The target was a peptidylprolyl isomerase.

Target sequence: MSLQIEVTQKGNGDREAKAGDNVSVHYRGALASNGEKFDASHDRSKPLAFKLGAGQAIQGWDQGISGMVVGEKRKLTIPPSLGYGNQKVGPIPAGSILGTNQTVIPV

Starting binder sequence: QNYLAGFAGGAVAALIQYIADEVKEKYGDVSDEKVLKYLEENPEKFEAIVEEMRILQKNSPKMFKGNLEFVKENLGEAAEERLLKKLAQ

Computed backbone of the complex, before any changes:
């Protein structure tokens, strides 16, 4: 399967996130297999900030967050090849398909 | 191992950012001295970073490089140097 991108809420800014930008996202992640949440930025009351396209996040995020404007919400369904592949990462089993929802917030 | 909940997008990055925030809250700044003190007091958190970085080193050179730079940016050069030393073992 390929990366699936669903825009679930339109944003209201003009500038699209692109590779090289520092982005800040609020997000929620769950296993596609059983819907179990494995992480959420709101549990820490703080967005995750990182450089887009720099490999600080998985490839599915570098691809799927590209083009987002502030206020936009996307649901990503991320195949293992664009996630963590055949490796266990914390609570994420090897070979997992990941479901993530995120919104870009102003830096 | 006590990981923060892993996230496919940035599990290592999230842990790195969490540590930087804790150092700042506890000691008021994120100087090399304070970061190294924090990592000595919380060896399980440093070991979690090392373990995830070994996985990235083996399987994703781009993510390894990106997260090594993220360590330098958020925890400083001394933490990066200590991490590289551990990874060489």
């Amino acid at each position: 399967m390929s990366l699936q991108i669903e825009v679930t809420q339109k944003g209201n800014g003009d500038r699209e996130a692109k590779a090289g930008d520092n982005v800040s996202v609020h997000y929620r992640g769950a296993l596609a297999s059983n819907g179990e949440k494995f992480d959420a930025s709101h549990d820490r009351s703080k967005p995750l900030a990182f450089k887009l396209g720099a490999g600080q996040a998985i490839q599915g995020w570098d691809q799927g967050i590209s083009g987002m404007v502030v206020g936009e919400k996307r649901k990503l369904t991320i195949p293992p090849s664009l996630g963590y592949g055949n490796q266990k990462v914390g609570p994420i089993p090897a070979g997992s398909i990941l479901g993530t929802n995120q919104t870009v917030i102003p830096v | 191992q006590n990981y923060l909940a892993g996230f496919a997008g940035g599990a290592v990055a999230a842990l790195i950012q969490y540590i930087a925030d804790e150092v700042k809250e506890k000691y008021g700044d994120v100087s090399d001295e304070k970061v190294l003190k924090y990592l000595e007091e919380n060896p399980e958190k440093f070991e979690a970073i090392v373990e995830e970085m070994r996985i990235l080193q083996k399987n994703s050179p781009k993510m390894f490089k990106g997260n090594l730079e993220f360590v330098k940016e958020n925890l400083g050069e001394a933490a990066e140097e200590r991490l590289l030393k551990k990874l060489a073992q």

All structures and binding outcomes described here were predicted by computation, and none was measured in an assay.

The first variant combined G6L and Q17I. The binder's G6, in a loop, grazed the target's F38, D39, P91 and I92, while its Q17, in helix 1, hydrogen-bonded to the backbone of the target's P47 and A49 and lay against L48. Once these edits were introduced, the design became a far weaker predicted binder. No reliable bound arrangement emerged. Isoleucine cannot make glutamine's side-chain hydrogen bonds, but either edit could have been responsible.

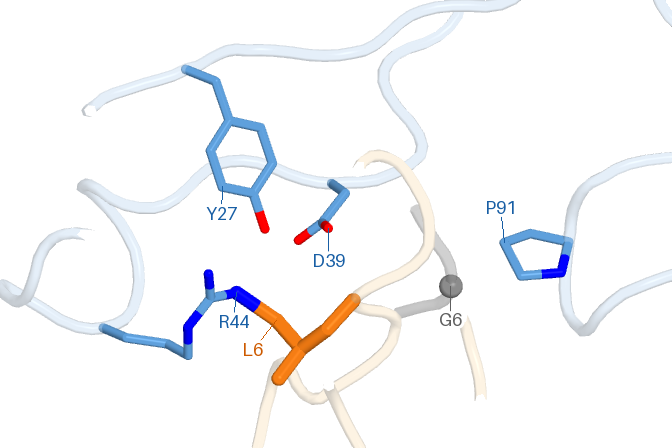
G6L near the target's Y27, D39, R44 and P91, with the old side chain gray, the new one orange and target residues blue. Throughout, dashed lines are the polar contacts of just the one model drawn; the text goes by what most predictions agree on, which may be fewer bonds.

I16T changed a helix 1 residue that had no lasting contact with the target. The mutant's predicted binding was essentially preserved. Threonine also stayed clear of the target, which probably explained the tolerance, although the binder's N67 gained contact with the target's Q56. The starting design remained the baseline.

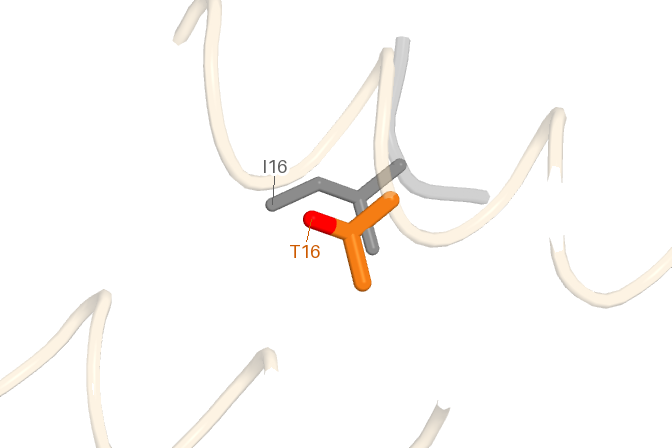
I16T, with no target residue near enough to be drawn.

Q17A removed the side chain that bonded to the target's P47 and A49, and G66V replaced a helix 4 glycine whose backbone bonded to the target's Q56. Engineered into the baseline, the pair greatly loosened predicted binding. The complex could not be modelled with confidence, so lost hydrogen bonds and crowding by valine both remained possible causes.

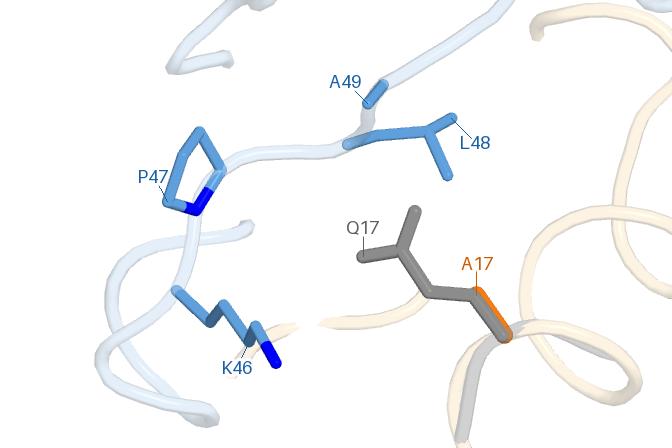
Q17A, with the variant overlaid on the earlier design's pose, near the target's K46, P47, L48 and A49.

G9A added a methyl group to a loop residue that shared a backbone hydrogen bond with the target's I58. With this edit, the design was predicted to bind neither more tightly nor more weakly. Alanine kept the bond and touched the target's W61, so the methyl apparently fitted without adding much. The edit was not retained here.

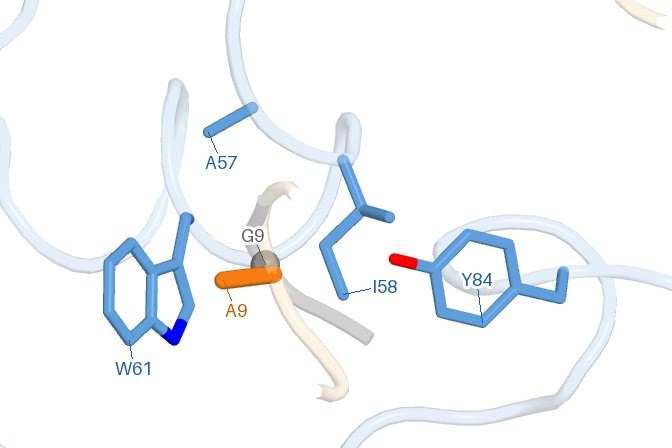
G9A near the target's A57, I58, W61 and Y84.

A11G removed a methyl group from the same loop, where the binder's backbone bonded to the target's Y84. Predicted binding was enhanced, and the variant became the baseline. The bond persisted, and the binder's N67 gained one to the backbone of the target's Q56. Glycine permits backbone angles that other residues disfavor, so it may have let the loop settle more comfortably.

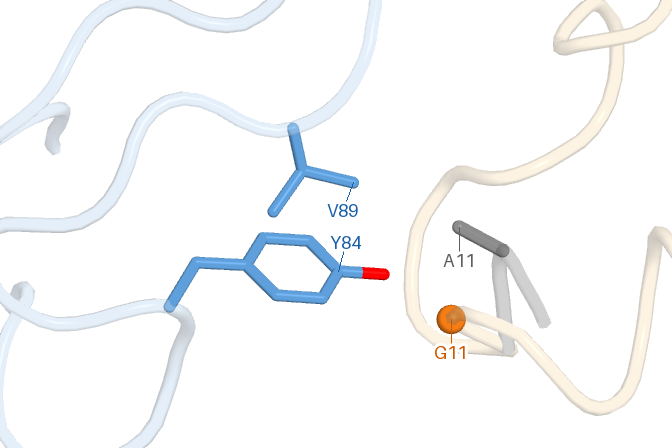
A11G beside the target's Y84 and V89.

G9A returned, at the glycine bonded to the target's I58, together with E52M, at a helix 3 glutamate that only brushed the target's V89. Engineered into the baseline, these edits tightened predicted binding, and both were carried forward. M52 lay against the target's Y84 and V89, nonpolar surfaces better suited to methionine than to a charged group.

The binder's loop also rearranged. A9 now met the target's Y27, F38 and D39 and bonded to D39 through its backbone. The binder's A8 traded the target's Y27 for F38 and I92, its G6 bonded to the target's R44, and its G11 lost the bond to Y84. G9A had been neutral alone, but on a different baseline, so neither edit could take sole credit.

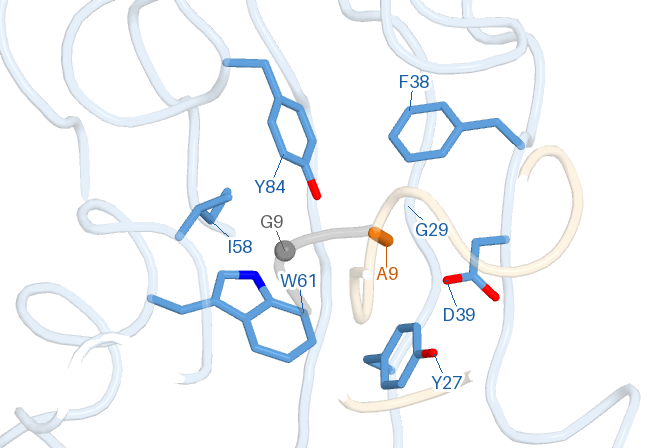
G9A among the target's Y27, F38, D39, I58, W61 and Y84.

F7L altered a loop residue now resting on the target's R44, and Q17K replaced the glutamine bonded to the target's P47 and A49. Once both were introduced, the design became a much weaker predicted binder. L7 still reached R44, but the binder's Y18 no longer did, and K17 lost both hydrogen bonds and only skimmed the target's L48. Lysine, unlike glutamine, cannot accept a hydrogen bond with its side chain, which may have contributed.

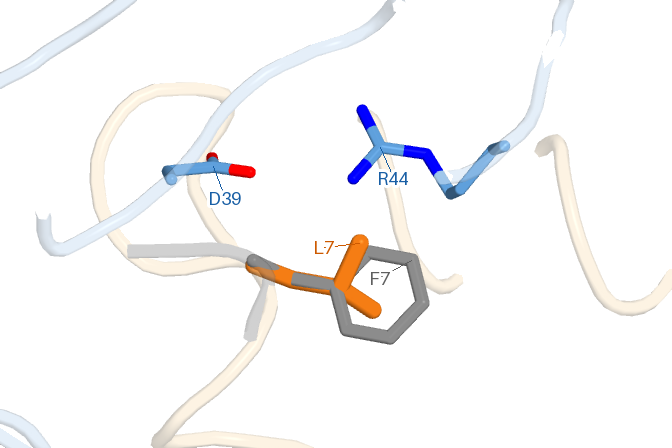
F7L beside the target's D39 and R44.

G6L, at the glycine now bonded to the target's R44, was paired with Q17A, at the glutamine spanning the target's P47 to A49. This mutant's predicted binding was diminished. L6 kept the backbone bond, whereas A17 made no hydrogen bonds and hardly reached the target's L48. The contacts pointed to position 17, though a cost from leucine could not be excluded.

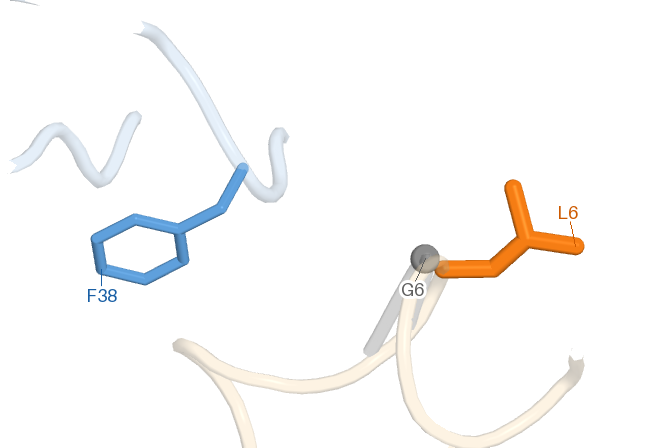
G6L near the target's F38.

A14Q enlarged a helix 1 residue that touched the target's L48, and F70W enlarged a helix 4 ring lying on the target's F50 and Q56. In the baseline, these edits sharply loosened predicted binding. W70 kept its partners, and Q14 added hydrogen bonds to the target's Y27 and R44. However, the binder's G10 lost its bond to the target's D39, and its Y18 left R44. The added bulk may have displaced neighboring contacts.

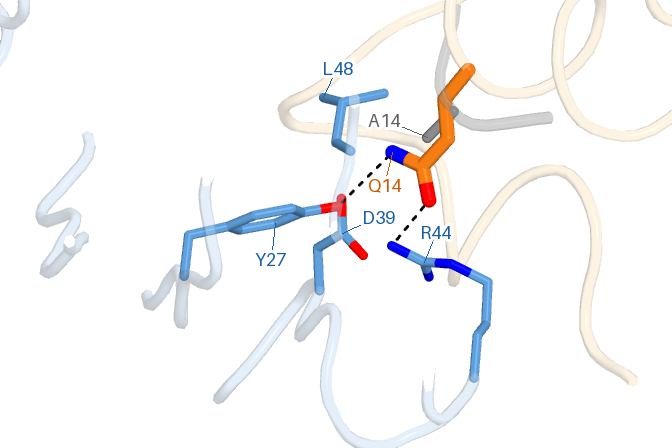
A14Q among the target's Y27, D39, R44 and L48.

F70V alone replaced the ring that met the target's F50 and Q56. With valine there, the design became a weaker predicted binder. V70 reached only Q56, and the binder's Q17 lost its contacts with the target's P47 and L48. The ring therefore seemed both to supply aromatic packing and to help hold helix 1 in place.

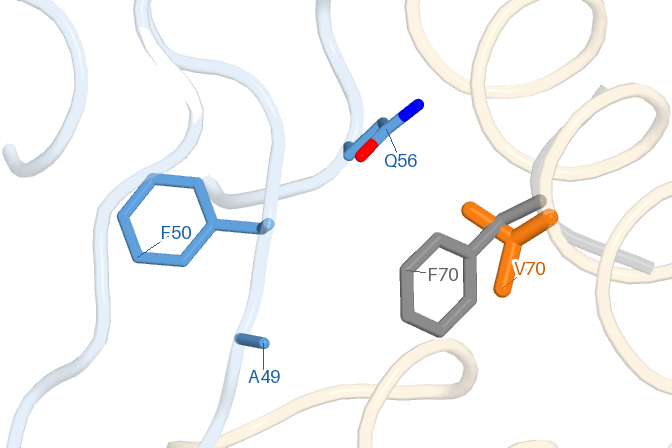
F70V near the target's A49, F50 and Q56.

A5L changed a loop alanine resting on the target's P91, while F70L again replaced the partner of the target's F50 and Q56. The mutant's predicted binding was greatly diminished. L5 only grazed the target's F38, G90 and P91. Like valine, L70 missed F50, and the binder's Q17 suffered the same losses, suggesting that a hydrophobic side chain without the ring's reach was insufficient.

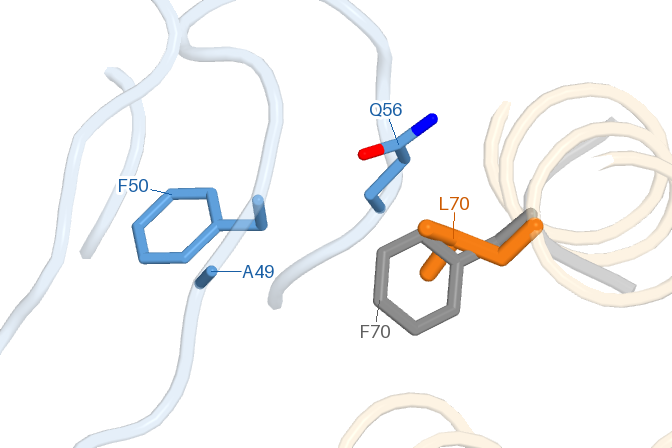
F70L near the target's A49, F50 and Q56.

A14Y put a ring where alanine touched the target's L48. K62A shortened a helix 4 lysine that bonded to the backbone of the target's G53 and lay along A54 and G55. Together, they loosened predicted binding severely. Y14 contacted the target's Y27, S41, R44 and L48 and bonded to R44 and the K46 backbone, while A62 lost its bond and most of its packing. Either the lysine mattered more than these gains, or tyrosine was itself a poor fit.

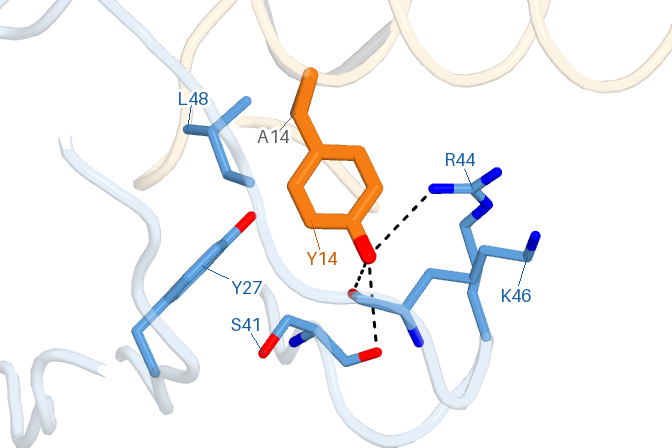
A14Y among the target's Y27, S41, R44, K46 and L48.

A5P replaced the alanine on the target's P91, and Q17E placed a charge on the residue bonded to the target's P47 and A49. Once these were introduced, the design became a far weaker predicted binder. P5 had no lasting contact, and E17 kept the A49 bond but lost P47, plausibly because glutamate cannot donate to a backbone carbonyl. The binder's Y18 and M63 lost the target's R44 and A57, respectively. A new salt bridge from the binder's E73 to the target's K51 did not compensate.

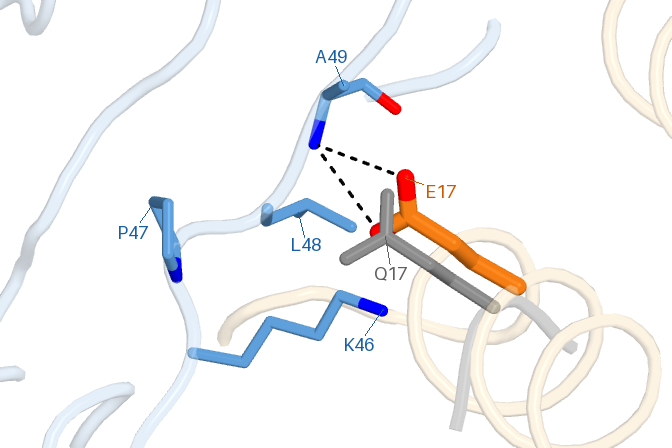
Q17E near the target's K46, P47, L48 and A49.

A5G removed the methyl that touched the target's P91, and F70L removed the ring on the target's F50 and Q56. Predicted binding was diminished. G5 only brushed the target's F38 and P91, and the earlier losses at the binder's positions 70 and 17 recurred. The decline was milder than with A5L and F70L, suggesting that position 5 tolerated glycine better than leucine.

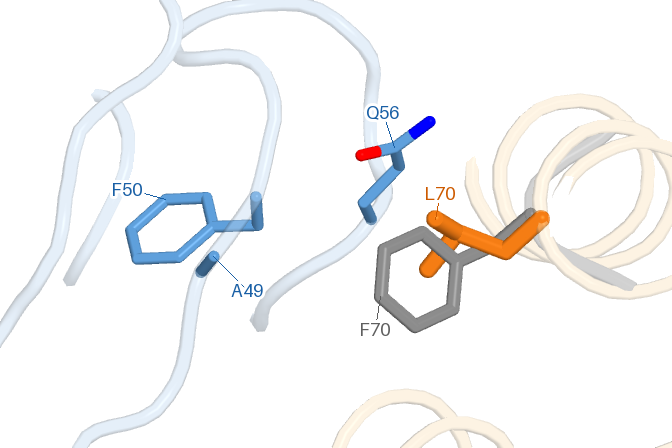
F70L beside the target's A49, F50 and Q56.

I55T changed a helix 3 residue lying on the target's Q87, and M63T a helix 4 residue covering the target's G55, A57 and I58. Engineered into the baseline, they greatly loosened predicted binding. T55 kept Q87, but T63 reached only G55. The binder's M52 also lost the target's Y84 and V89, and its K62 lost the bond to G53. Threonine was probably too short or too polar at one or both sites.

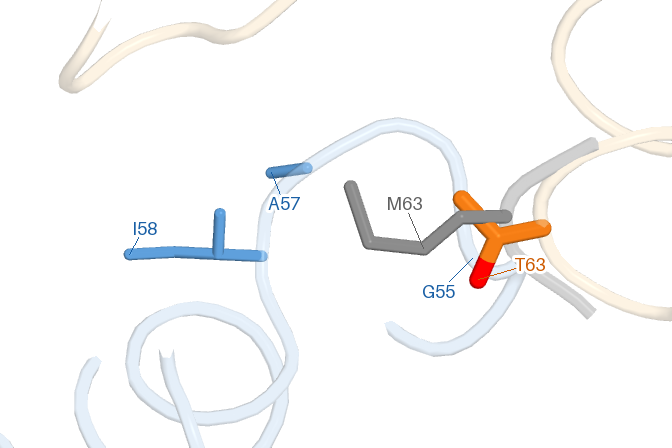
M63T near the target's G55, A57 and I58.

I55V trimmed the isoleucine on the target's Q87, and L56V its neighbor, which had no persistent target contact. With both, predicted binding was about as tight as before, and the baseline stood. V55 met the target's Y84, Q87 and V89 and made a backbone bond to Q87, which the binder's K58 also reached, while V56 stayed clear. These gains may have been offset as the binder's M63 lost the target's A57 and its N67 lost the bond to Q56.

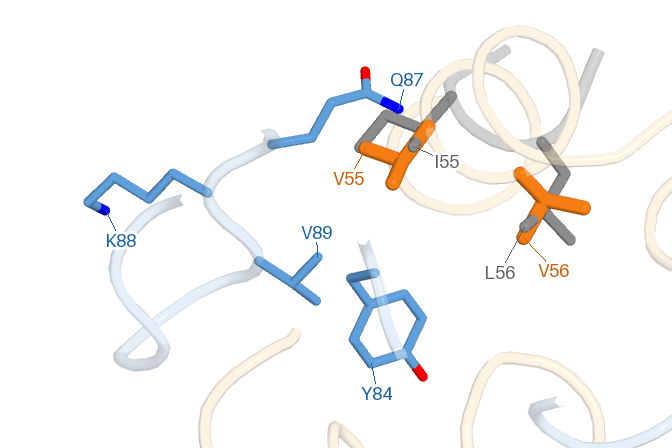
I55V and L56V near the target's Y84, Q87, K88 and V89.

I16T and L56A reduced two side chains, in helices 1 and 3, that made no sustained contact with the target. The mutant's predicted binding was enhanced, and it became the baseline. Neither new residue engaged the target, but the binder's A13 gained the target's L48, and its I55 gained Y84 and a backbone bond to Q87. The binder's M63 lost the target's G55 and A57, and its G66 lost the bond to Q56. The smaller side chains may have let the helices shift. I16T had been neutral on the starting design, but L56A was never tested alone.

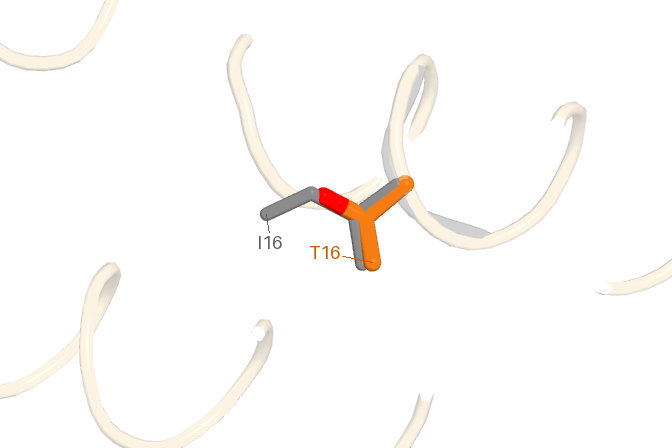
I16T, with no target residue close enough to appear.

A5G again removed the methyl on the target's P91, and G66A added one where glycine skimmed the target's A54, G55 and Q56. Engineered into the baseline, the pair loosened predicted binding. G5 made only glancing contacts. A66 pressed against G55 and Q56, but the binder's F70 lost the target's F50 and its A13 lost L48, so the new methyl may have held the binder away.

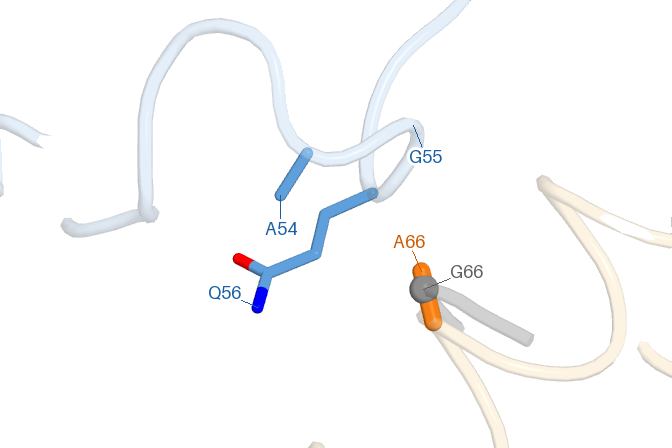
G66A beside the target's A54, G55 and Q56.

The best design carried G9A, A11G, I16T, E52M and L56A. It was predicted to bind far better than the starting design, with a confidently modelled interface.

Final binder sequence: QNYLAGFAAGGVAALTQYIADEVKEKYGDVSDEKVLKYLEENPEKFEAIVEMMRIAQKNSPKMFKGNLEFVKENLGEAAEERLLKKLAQ

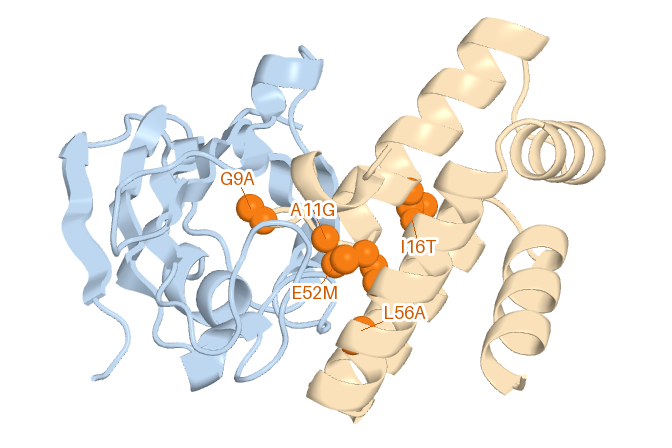
The whole final complex, with the target pale blue, the binder pale orange and side chains that differ from the start as orange spheres.

The predictions favored a binder loop of mostly small residues, with alanine at 5, 8 and 9 and glycine at 6, 10 and 11. This loop lay against the target's Y27, F38, P91 and I92 and made backbone hydrogen bonds to D39, R44 and Y84. In helix 1, they favored alanine at 14 against the target's L48 and glutamine at 17 for the backbone of P47 and A49. The binder's F7 and Y18 rested on the target's R44, and its D21 paired with K46.

In helix 3, the predictions favored nonpolar side chains at 52 and 55 against the target's Y84 and V89: methionine at the first, and isoleucine or possibly valine at the second. Smaller residues at 16 and 56, off the interface, were favored together. In helix 4, the preferred set was lysine at 62 for the target's G53 backbone, methionine at 63 for I58, glycine at 66, and phenylalanine at 70 for F50.

The predictions argued against shrinking the binder's F70, replacing its Q17 or A5, adding bulk at 6, 14 or 66, and shortening K62 or M63. Of these warnings, only the first rested on an isolated edit, and the rest came from pairs.